A tyrosine lies on a strand of the target, a DivIVA domain-containing protein from Bacillales, with an isoleucine, a valine and a second tyrosine nearby. The binder is an antibody Fv whose light chain (VL) covers this patch while its heavy chain (VH) meets one edge of the site. Every structure and outcome described here is computed, and none comes from a binding experiment.

The target sequence, possibly one domain of the protein: MFSRKKEARYAAGLNFDIENVEPFLHQVSRDFLDSGFNNKEIEGILSEIHLMKEDHEQKELGTFEVIFKGKPTNIRIIAEIHIEDDSKEVVLYFYSVKKLVKKIDKLMMQIGEELY

The starting design: VH: EVQLQESGPSLVKPSQTLSLTCSVTGDPKRSGQLSWIRKFPGNKLEYMGYIRSSGSTNYHPSLKSRISITRDTSKNQYYLQLNSVTTEDTATYYCARITSSYWGQGTSVTVSS VL: DIVLTQSPATLSVTPGDSVSLSCRASQSIGQMLHWYQQKSHESPRLLIKYASRQRSGIPSRFSGSGSGTDFTLSINSVETEDFGMYFCQQHMPDEVTFGGGTKLEIK

The two are predicted to dock like this:
Amino acid sequence: MFSRKKEARYAAGLNFDIENVEPFLHQVSRDFLDSGFNNKEIEGILSEIHLMKEDHEQKELGTFEVIFKGKPTNIRIIAEIHIEDDSKEVVLYFYSVKKLVKKIDKLMMQIGEELY
Amino acid sequence: EVQLQESGPSLVKPSQTLSLTCSVTGDPKRSGQLSWIRKFPGNKLEYMGYIRSSGSTNYHPSLKSRISITRDTSKNQYYLQLNSVTTEDTATYYCARITSSYWGQGTSVTVSS
Amino acid sequence: DIVLTQSPATLSVTPGDSVSLSCRASQSIGQMLHWYQQKSHESPRLLIKYASRQRSGIPSRFSGSGSGTDFTLSINSVETEDFGMYFCQQHMPDEVTFGGGTKLEIK
């Protein structure tokens, strides 16, 4: 594809306990998207994260087409796991258009206050 | 409690290879990543690279042609090699786990004739 | 490459003052920004991770904020042990960089 720098322009990187990933993806879809992640996509994302085992292992989860404000829009998701004292923490990096990334980032700040 | 400690020569001649060891103690799982960072005169930090528990590495692009990070999991030791050093490689070298409080105390290396 | 620009380069204050240190990223990094303190002859000490999550054992007077490209470390009522260097660090996929640092010194 043309320029790799365009795909990295706008990102939100946030950490979760793995059980909070699915509710978060549903919340993004519900709050911000006309058509968001379907259940099969979410199940696939969770399955890939569960297979990750090494500290700081990174994995491209995919590029997902959603409808944001009436327009087809891509969300690229990369996962990275952090393992400390038998605890597995997941960092998700969301790459998309500026306005959507800002909304995702704001949602994570709100949820981070509830979780931590 | 996890502790990291750097060791190696304090003086290296230009064009030689700098070799440093990071010894990790108090880490019974013996897994995780290990990073090398250096601080130049003038208090500038440079990330050099890291090695994952899988053995795969990630290096800063400016160092990629002359850096090697390896490990010996049986000894829980990690190694930095930096080839073809110049006086610009004079720095304090740290091993650390990235984005954590686990840093070694640092070892000062001078590259000089 | 993601460049982190810290400002000011030096901040001279009297103990008891409240201060803010700035870190700006050349492109969006979400909340993947971390803050370290380094005093003379010591190793860096992680203060804040993921922009705003304070590390256990770090005094409550340290707080972080921001997302995307603009980040702030705040120190409410600076104490004498707080003087030293402060660095921001980012960790996006396959890239780790440090800012140039801010020196916090006694006025």

Numbering runs sequentially along each chain, not by an antibody scheme. Binder residues are marked VH or VL, and unmarked residues belong to the target. Each mutant is made from, and compared with, the best design so far, called the template.

## Mutant 1: VL Ile29→Leu and Pro93→Ser

VL Ile29, in CDR-L1, only grazes Ala11 and Gly13. VL Pro93, in CDR-L3, packs against the target's Ile78 and Tyr93. Replacing them with leucine and serine brings a large predicted loss.

The leucine brushes Gly13. The serine stays against Tyr93 and hydrogen-bonds to Tyr95, but gives up Ile78. A small polar group may be a poor substitute for a nonpolar ring here, although the paired edits prevent assigning blame.

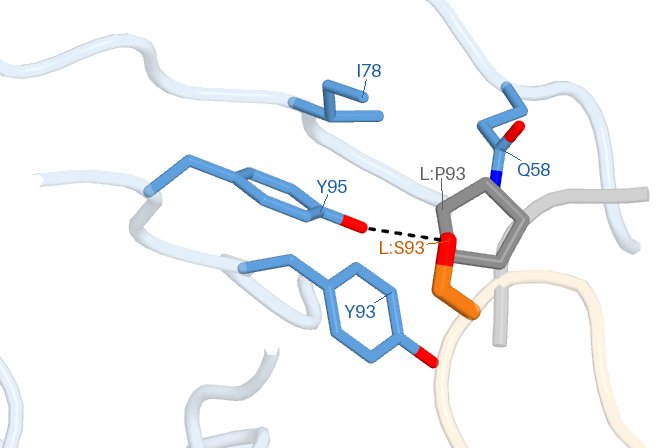
VL Pro93→Ser beside Gln58, Ile78, Tyr93 and Tyr95, with the old side chain gray, the new one orange and target residues blue. Only one of the repeated predictions is pictured each time, with dashes for its possible hydrogen bonds; the text goes by what most predictions agree on, which may be fewer bonds.

## Mutant 2: VL Tyr50→Arg

In CDR-L2, VL Tyr50 rests on Asn15 and Val91 and hydrogen-bonds to His82. With arginine in its place, the predicted loss is large.

The arginine keeps Asn15 and His82 and forms a salt bridge with Glu89, but leaves Val91. The pose shifts, and VL Arg53 loses its hydrogen bond to Asn15. Another positive charge beside VL Lys49 and VL Arg53 may cost more than the salt bridge returns.

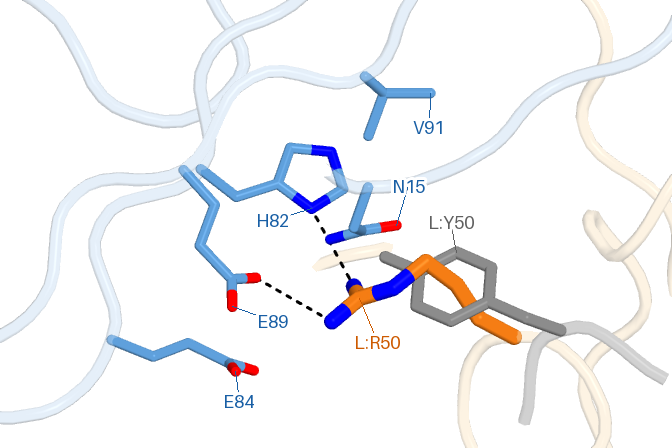
VL Tyr50→Arg with Asn15, His82, Glu84, Glu89 and Val91.

## Mutant 3: VL Pro93→Gly

This edit removes the VL Pro93 ring that lies on Ile78 and Tyr93. A large predicted loss follows.

The mutant has no reliable pose, so its contacts cannot be read. Proline restrains a backbone and glycine frees it, so the edit probably sacrifices loop shape as well as packing.

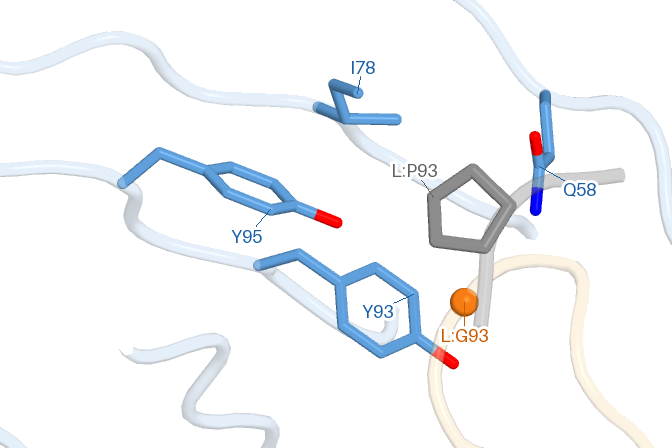
VL Pro93→Gly with Gln58, Ile78, Tyr93 and Tyr95.

## Mutant 4: VL Ile29→Arg and Tyr50→Gln

Arginine replaces VL Ile29, which skims Ala11 and Gly13, and glutamine replaces VL Tyr50, which touches Asn15, His82 and Val91. Together they give a predicted loss.

The arginine hardly reaches Arg9 and Ala11. The glutamine packs and hydrogen-bonds with Asn15, while VL Lys49 takes over His82. VH Gln33 and VH Arg52 lose contacts with His56. Placing a positive charge near Arg9 could be unfavorable, but either edit may be responsible.

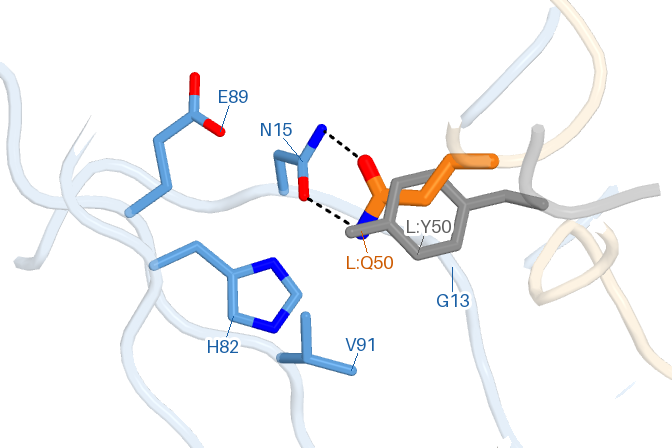
VL Tyr50→Gln with Gly13, Asn15, His82, Glu89 and Val91.

## Mutant 5: VL Gln31→Tyr

VL Gln31, in CDR-L1, packs on Leu14 and hydrogen-bonds to Asp105 on a target helix. Tyrosine here produces a predicted loss.

The ring reaches along the helix to pack on Met109 and hydrogen-bond to its backbone, abandoning the glutamine's partners. Hydrogen bonds from VL Ser67 to Asp105 and from VL Ser28 to the Ala11 backbone also disappear. The bulky ring probably unsettles the loop's fit between strand and helix.

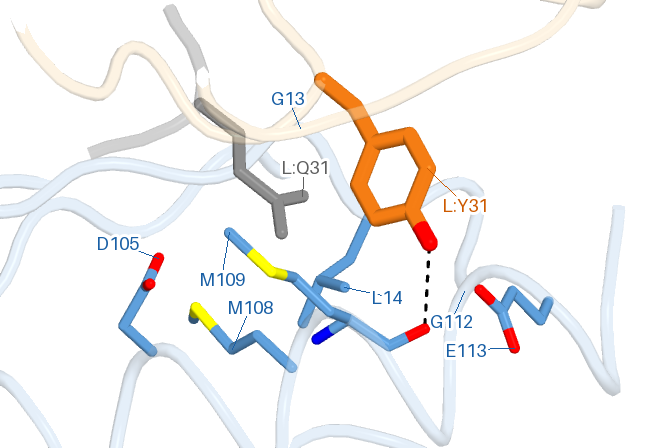
VL Gln31→Tyr with Leu14, Asp105, Met108 and Met109.

## Mutant 6: VL Gly30→Asp

VL Gly30 makes a backbone-to-backbone hydrogen bond with Ala11. Exchanging it for aspartate causes a large predicted loss.

No dependable pose emerges. A side chain may crowd this close approach between backbones, and a negative one could also be repelled by nearby Asp105.

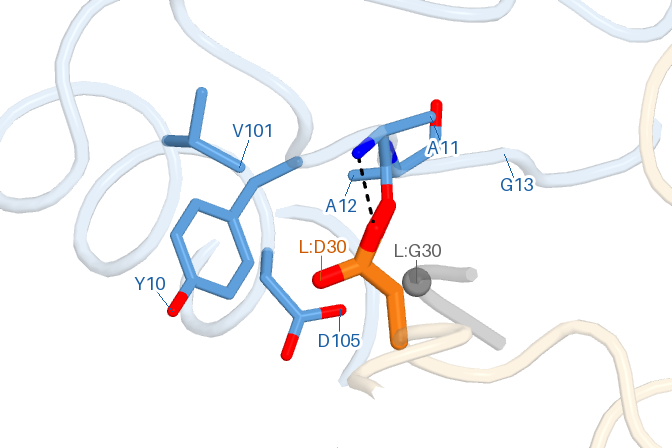
VL Gly30→Asp with Ala11, Ala12, Gly13 and Asp105.

## Mutant 7: VL Tyr50→Met

Methionine takes the place of VL Tyr50 and its contacts with Asn15, His82 and Val91. The prediction is essentially unchanged, and the template stays.

The methionine packs on Leu14 instead, and VL Lys49 picks up the hydrogen bond to His82. VL His91 loses its bond to Glu80, while VH gains packing on Glu54 and Gln58. These exchanges seem to balance, suggesting that the aromatic ring is dispensable.

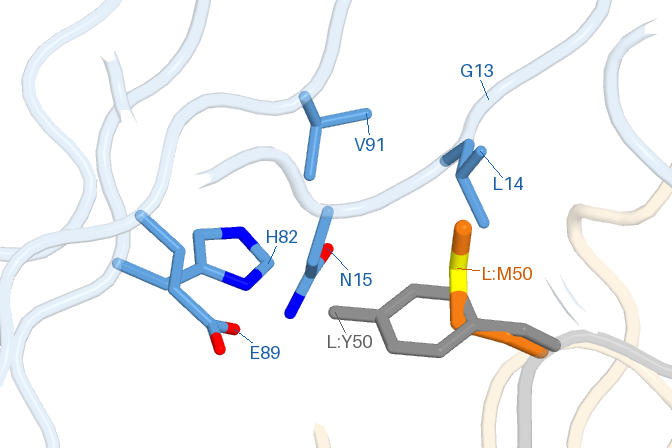
VL Tyr50→Met with Leu14, Asn15, His82, Glu89 and Val91.

## Mutant 8: VL Gly30→Ser

Serine adds a small polar side chain to VL Gly30, whose backbone pairs with Ala11. The result is a predicted loss.

The serine packs on Ala12 and hydrogen-bonds to Asp105 and the Gly13 backbone. However, neither it nor VL Ser28 retains a bond to Ala11. Taken with the aspartate mutant, this suggests that even a small side chain disturbs how the loop meets the strand.

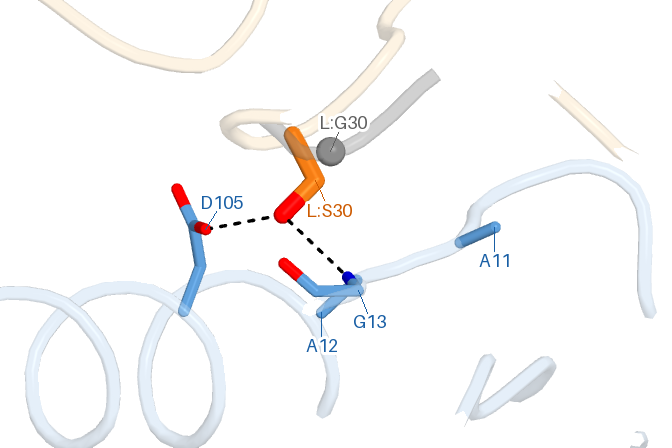
VL Gly30→Ser with Ala11, Ala12, Gly13 and Asp105.

## Mutant 9: VL Pro93→Asn

Asparagine puts a polar amide where VL Pro93 lies against Ile78 and Tyr93. The mutant suffers a large predicted loss.

It cannot be placed on the target with confidence. Asparagine is common in turns, but it presumably supplies neither the rigidity nor the nonpolar face of proline.

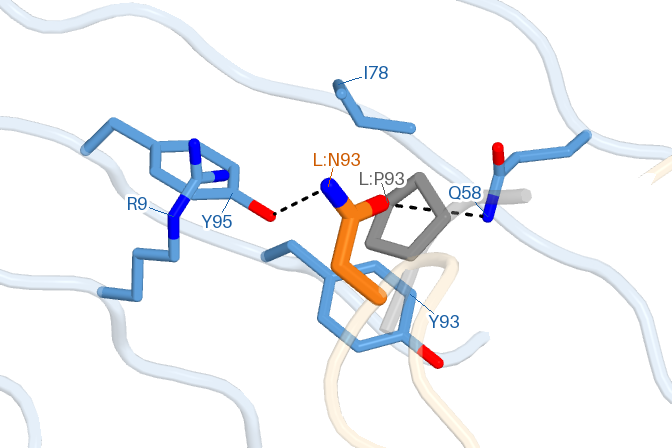
VL Pro93→Asn with Gln58, Ile78, Tyr93 and Tyr95.

## Mutant 10: VL Tyr50→Glu

Glutamate introduces a negative charge in place of VL Tyr50, the partner of Asn15, His82 and Val91. This yields a predicted gain, and the mutant becomes the template.

The glutamate packs and hydrogen-bonds with Asn15, and VL Lys49 bonds to His82. VH Ser53 engages Glu54 and the Asp55 backbone, although VH Arg52 loses its bond to His56. Glutamine made the same local contacts in mutant 4, so charge may be what matters. An acid could steady the neighboring VL Lys49 and VL Arg53, which would fit the loss with arginine and the even result with methionine.

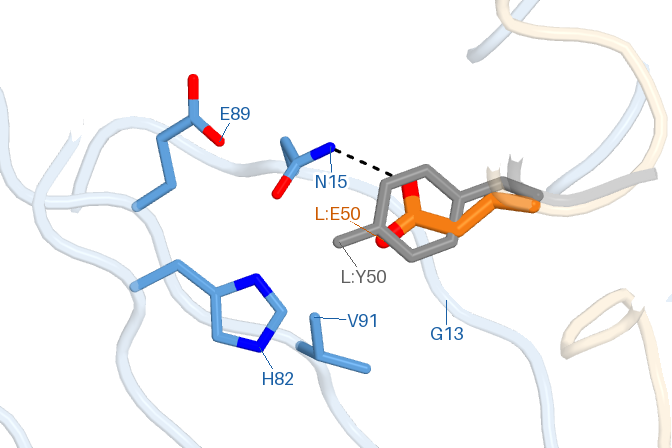
VL Tyr50→Glu with Asn15, His82, Glu89 and Val91.

## Mutant 11: VL Ser28→Thr and Gln31→Met

In the new template, VL Ser28 only brushes Tyr10, and VL Gln31 packs on Met108. Substituting threonine and methionine makes no appreciable predicted difference, so neither is kept.

The threonine packs on Tyr10. The methionine trades Met108 for Leu14 and pairs its backbone with Gly13. Both edits may be tolerated, or their effects may cancel.

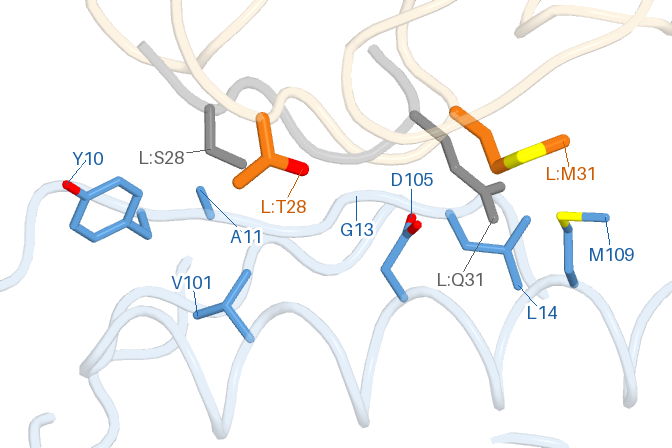
VL Gln31→Met and Ser28→Thr with Tyr10, Gly13, Leu14 and Asp105.

## Mutant 12: VL Ser28→Asp and Ile29→Leu

VL Ser28 and VL Ile29 have only glancing contact with Tyr10 and Ala11, respectively. Changing them to aspartate and leucine gives a predicted gain, and both edits enter the template.

The aspartate sits loosely near Tyr10, Ala11, Val101 and Lys102. The leucine makes a backbone-to-backbone hydrogen bond with Gly13, and VL Gln31 bonds to the Asn15 backbone. Better alignment with the strand, or attraction to Lys102, could explain the gain, but the edits cannot be separated. The leucine also appeared in mutant 1, making serine the likelier cause of that loss.

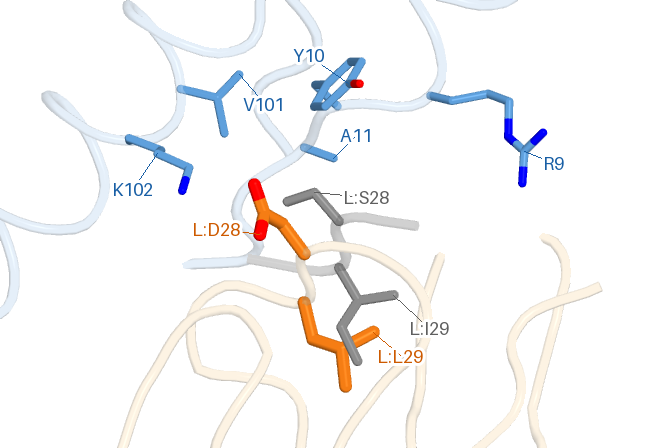
VL Ser28→Asp and Ile29→Leu with Tyr10, Ala11, Val101 and Lys102.

## Mutant 13: VL Pro93→Tyr

VL Pro93 now packs on Tyr95 as well as Ile78 and Tyr93. Replacing it with the broader ring of tyrosine leads to a large predicted loss.

The pose is too uncertain to interpret. Aromatic neighbors evidently do not guarantee room for another aromatic ring, and the loop probably misses proline's restraint.

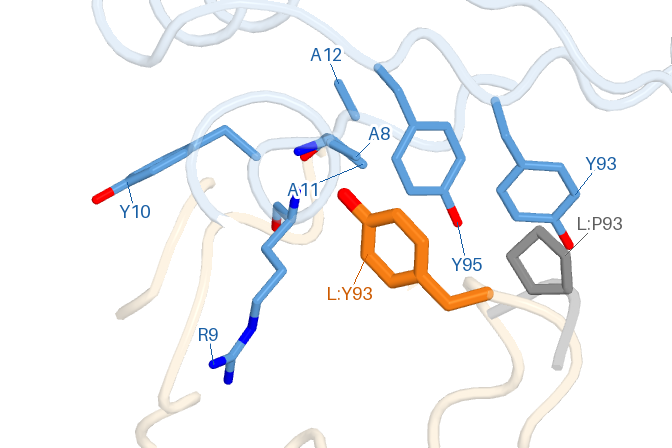
VL Pro93→Tyr, overlaid on the template's pose, with Tyr10, Ala11, Tyr93 and Tyr95.

## Mutant 14: VL Pro93→Arg

Arginine brings a long, charged side chain to the spot where VL Pro93 meets Ile78, Tyr93 and Tyr95. Here too the predicted loss is large.

Again there is no trustworthy pose. Arginine can stack on tyrosine, but its length and flexibility seem ill suited to a place filled by a compact ring.

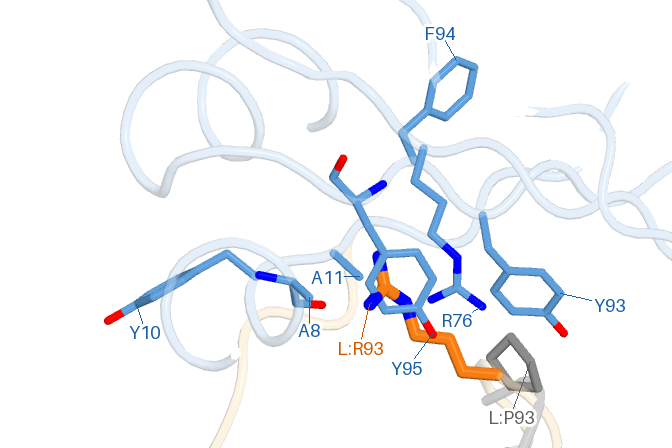
VL Pro93→Arg, overlaid on the template's pose, with Tyr10, Arg76, Tyr93 and Tyr95.

## Mutant 15: VL Asp28→Phe

VL Asp28 makes only light contact with Tyr10, Ala11, Val101 and Lys102. Phenylalanine delivers a predicted gain and is carried into the template.

Its ring packs on Tyr10, Lys98 and Lys102, and VL Gln31 settles on Met108. Lysine has a long hydrocarbon stem beneath its charge, so these residues can offer a nonpolar surface. Covering that surface appears to be worth more than placing an opposite charge nearby.

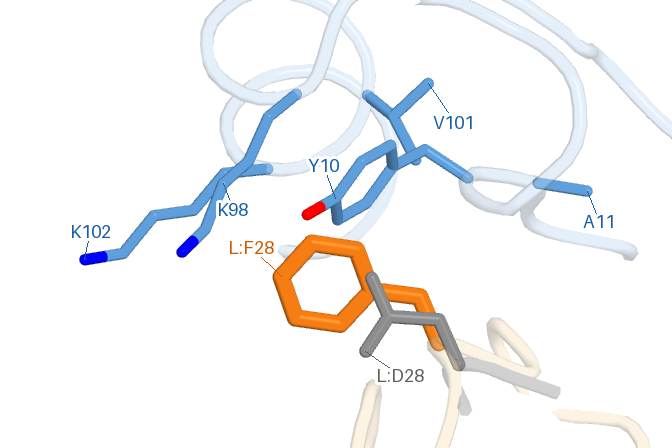
VL Asp28→Phe with Tyr10, Lys98, Val101 and Lys102.

## Mutant 16: VH Ser54→Ile and Ile98→Leu

VH Ser54, in CDR-H2, rests on Glu54, and VH Ile98, in CDR-H3, rests on His56. They become isoleucine and leucine, respectively. The pair incurs a large predicted loss.

The isoleucine finds no stable contact, and the leucine scarcely meets His56. VH Gln33 loses its bond to Asp55, and new hydrogen bonds from VH Gly32, VH Ser53 and VH Thr99 do not compensate. A nonpolar group may suit the acidic loop poorly, or leucine's different branching may spoil the fit on His56.

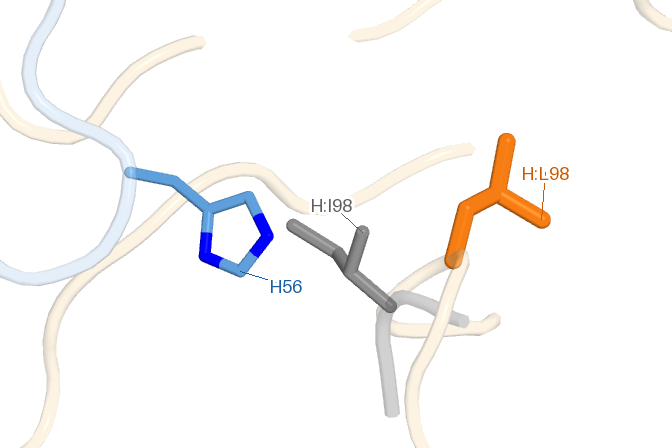
VH Ile98→Leu with His56.

## Mutant 17: VL Gln31→Asn and Pro93→Leu

VL Gln31 pairs its backbone with Gly13 and packs on Leu14 and Met108. VL Pro93 packs on Ile78, Tyr93 and Tyr95, and its backbone hydrogen-bonds to Gln58. Introducing asparagine and leucine results in a large predicted loss.

The shorter asparagine keeps Gly13 and Leu14 and bonds to Asn15, but loses Met108. The leucine retains proline's packing partners and touches Gln58 without the hydrogen bond. VL Met32 leaves Tyr93, VL His91 releases Glu80, and VL Gly68 releases Asp105. Although neither edit is isolated, this suggests that nonpolar packing alone cannot replace proline's shape.

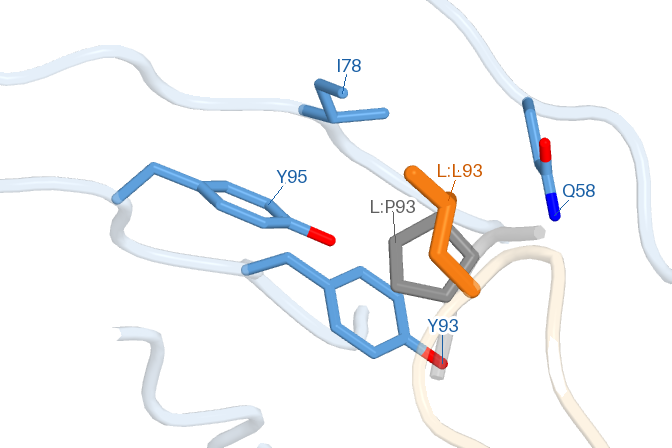
VL Pro93→Leu with Gln58, Ile78, Tyr93 and Tyr95.

## What the target wants

The best design is mutant 15, which carries VL Ser28→Phe (by way of aspartate), Ile29→Leu and Tyr50→Glu. It shows a large predicted gain over the start, and its interface is modelled with confidence.

Its sequence: VH: EVQLQESGPSLVKPSQTLSLTCSVTGDPKRSGQLSWIRKFPGNKLEYMGYIRSSGSTNYHPSLKSRISITRDTSKNQYYLQLNSVTTEDTATYYCARITSSYWGQGTSVTVSS VL: DIVLTQSPATLSVTPGDSVSLSCRASQFLGQMLHWYQQKSHESPRLLIKEASRQRSGIPSRFSGSGSGTDFTLSINSVETEDFGMYFCQQHMPDEVTFGGGTKLEIK

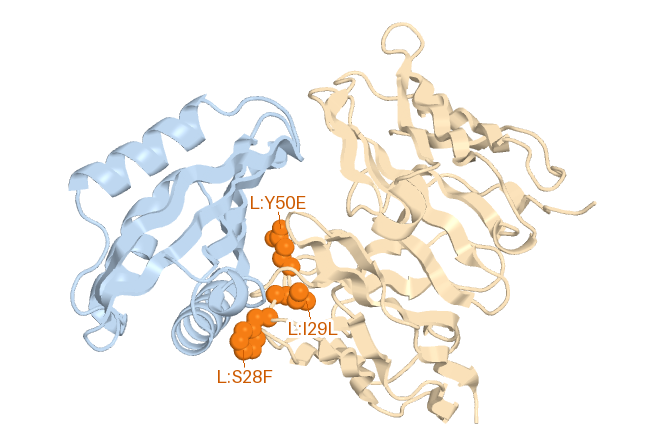
The final complex, with the target pale blue, the binder pale orange and side chains that differ from the start as orange spheres.

At the center of the site, the predictions favor a compact, rigid VL Pro93 against Ile78, Tyr93 and Tyr95. Every mutant that replaces it shows a large predicted loss. Around it, VL Met32 and VL Met92 pack on Tyr93, and VL His91 bonds to Glu80, though these positions are untested.

In CDR-L1, they favor an aromatic VL Phe28 over Tyr10 and the lysine stems, with the backbones of VL Leu29 and VL Gln31 paired to Gly13. VL Gly30 is best left without a side chain, and a bulky ring at VL position 31 is disfavored.

In CDR-L2, they favor an acidic VL Glu50 at Asn15, leaving VL Lys49, VL Arg53 and VL Arg55 to form salt bridges in the region of Glu84 and Glu89. Arginine at VL position 50 is to be avoided. On VH, they favor keeping the polar residues along Glu54 and Asp55, and VH Ile98 on His56, though that rests on one paired change. Throughout, added hydrogen bonds or salt bridges tend not to bring a predicted gain when they disturb the fit of the surrounding loops.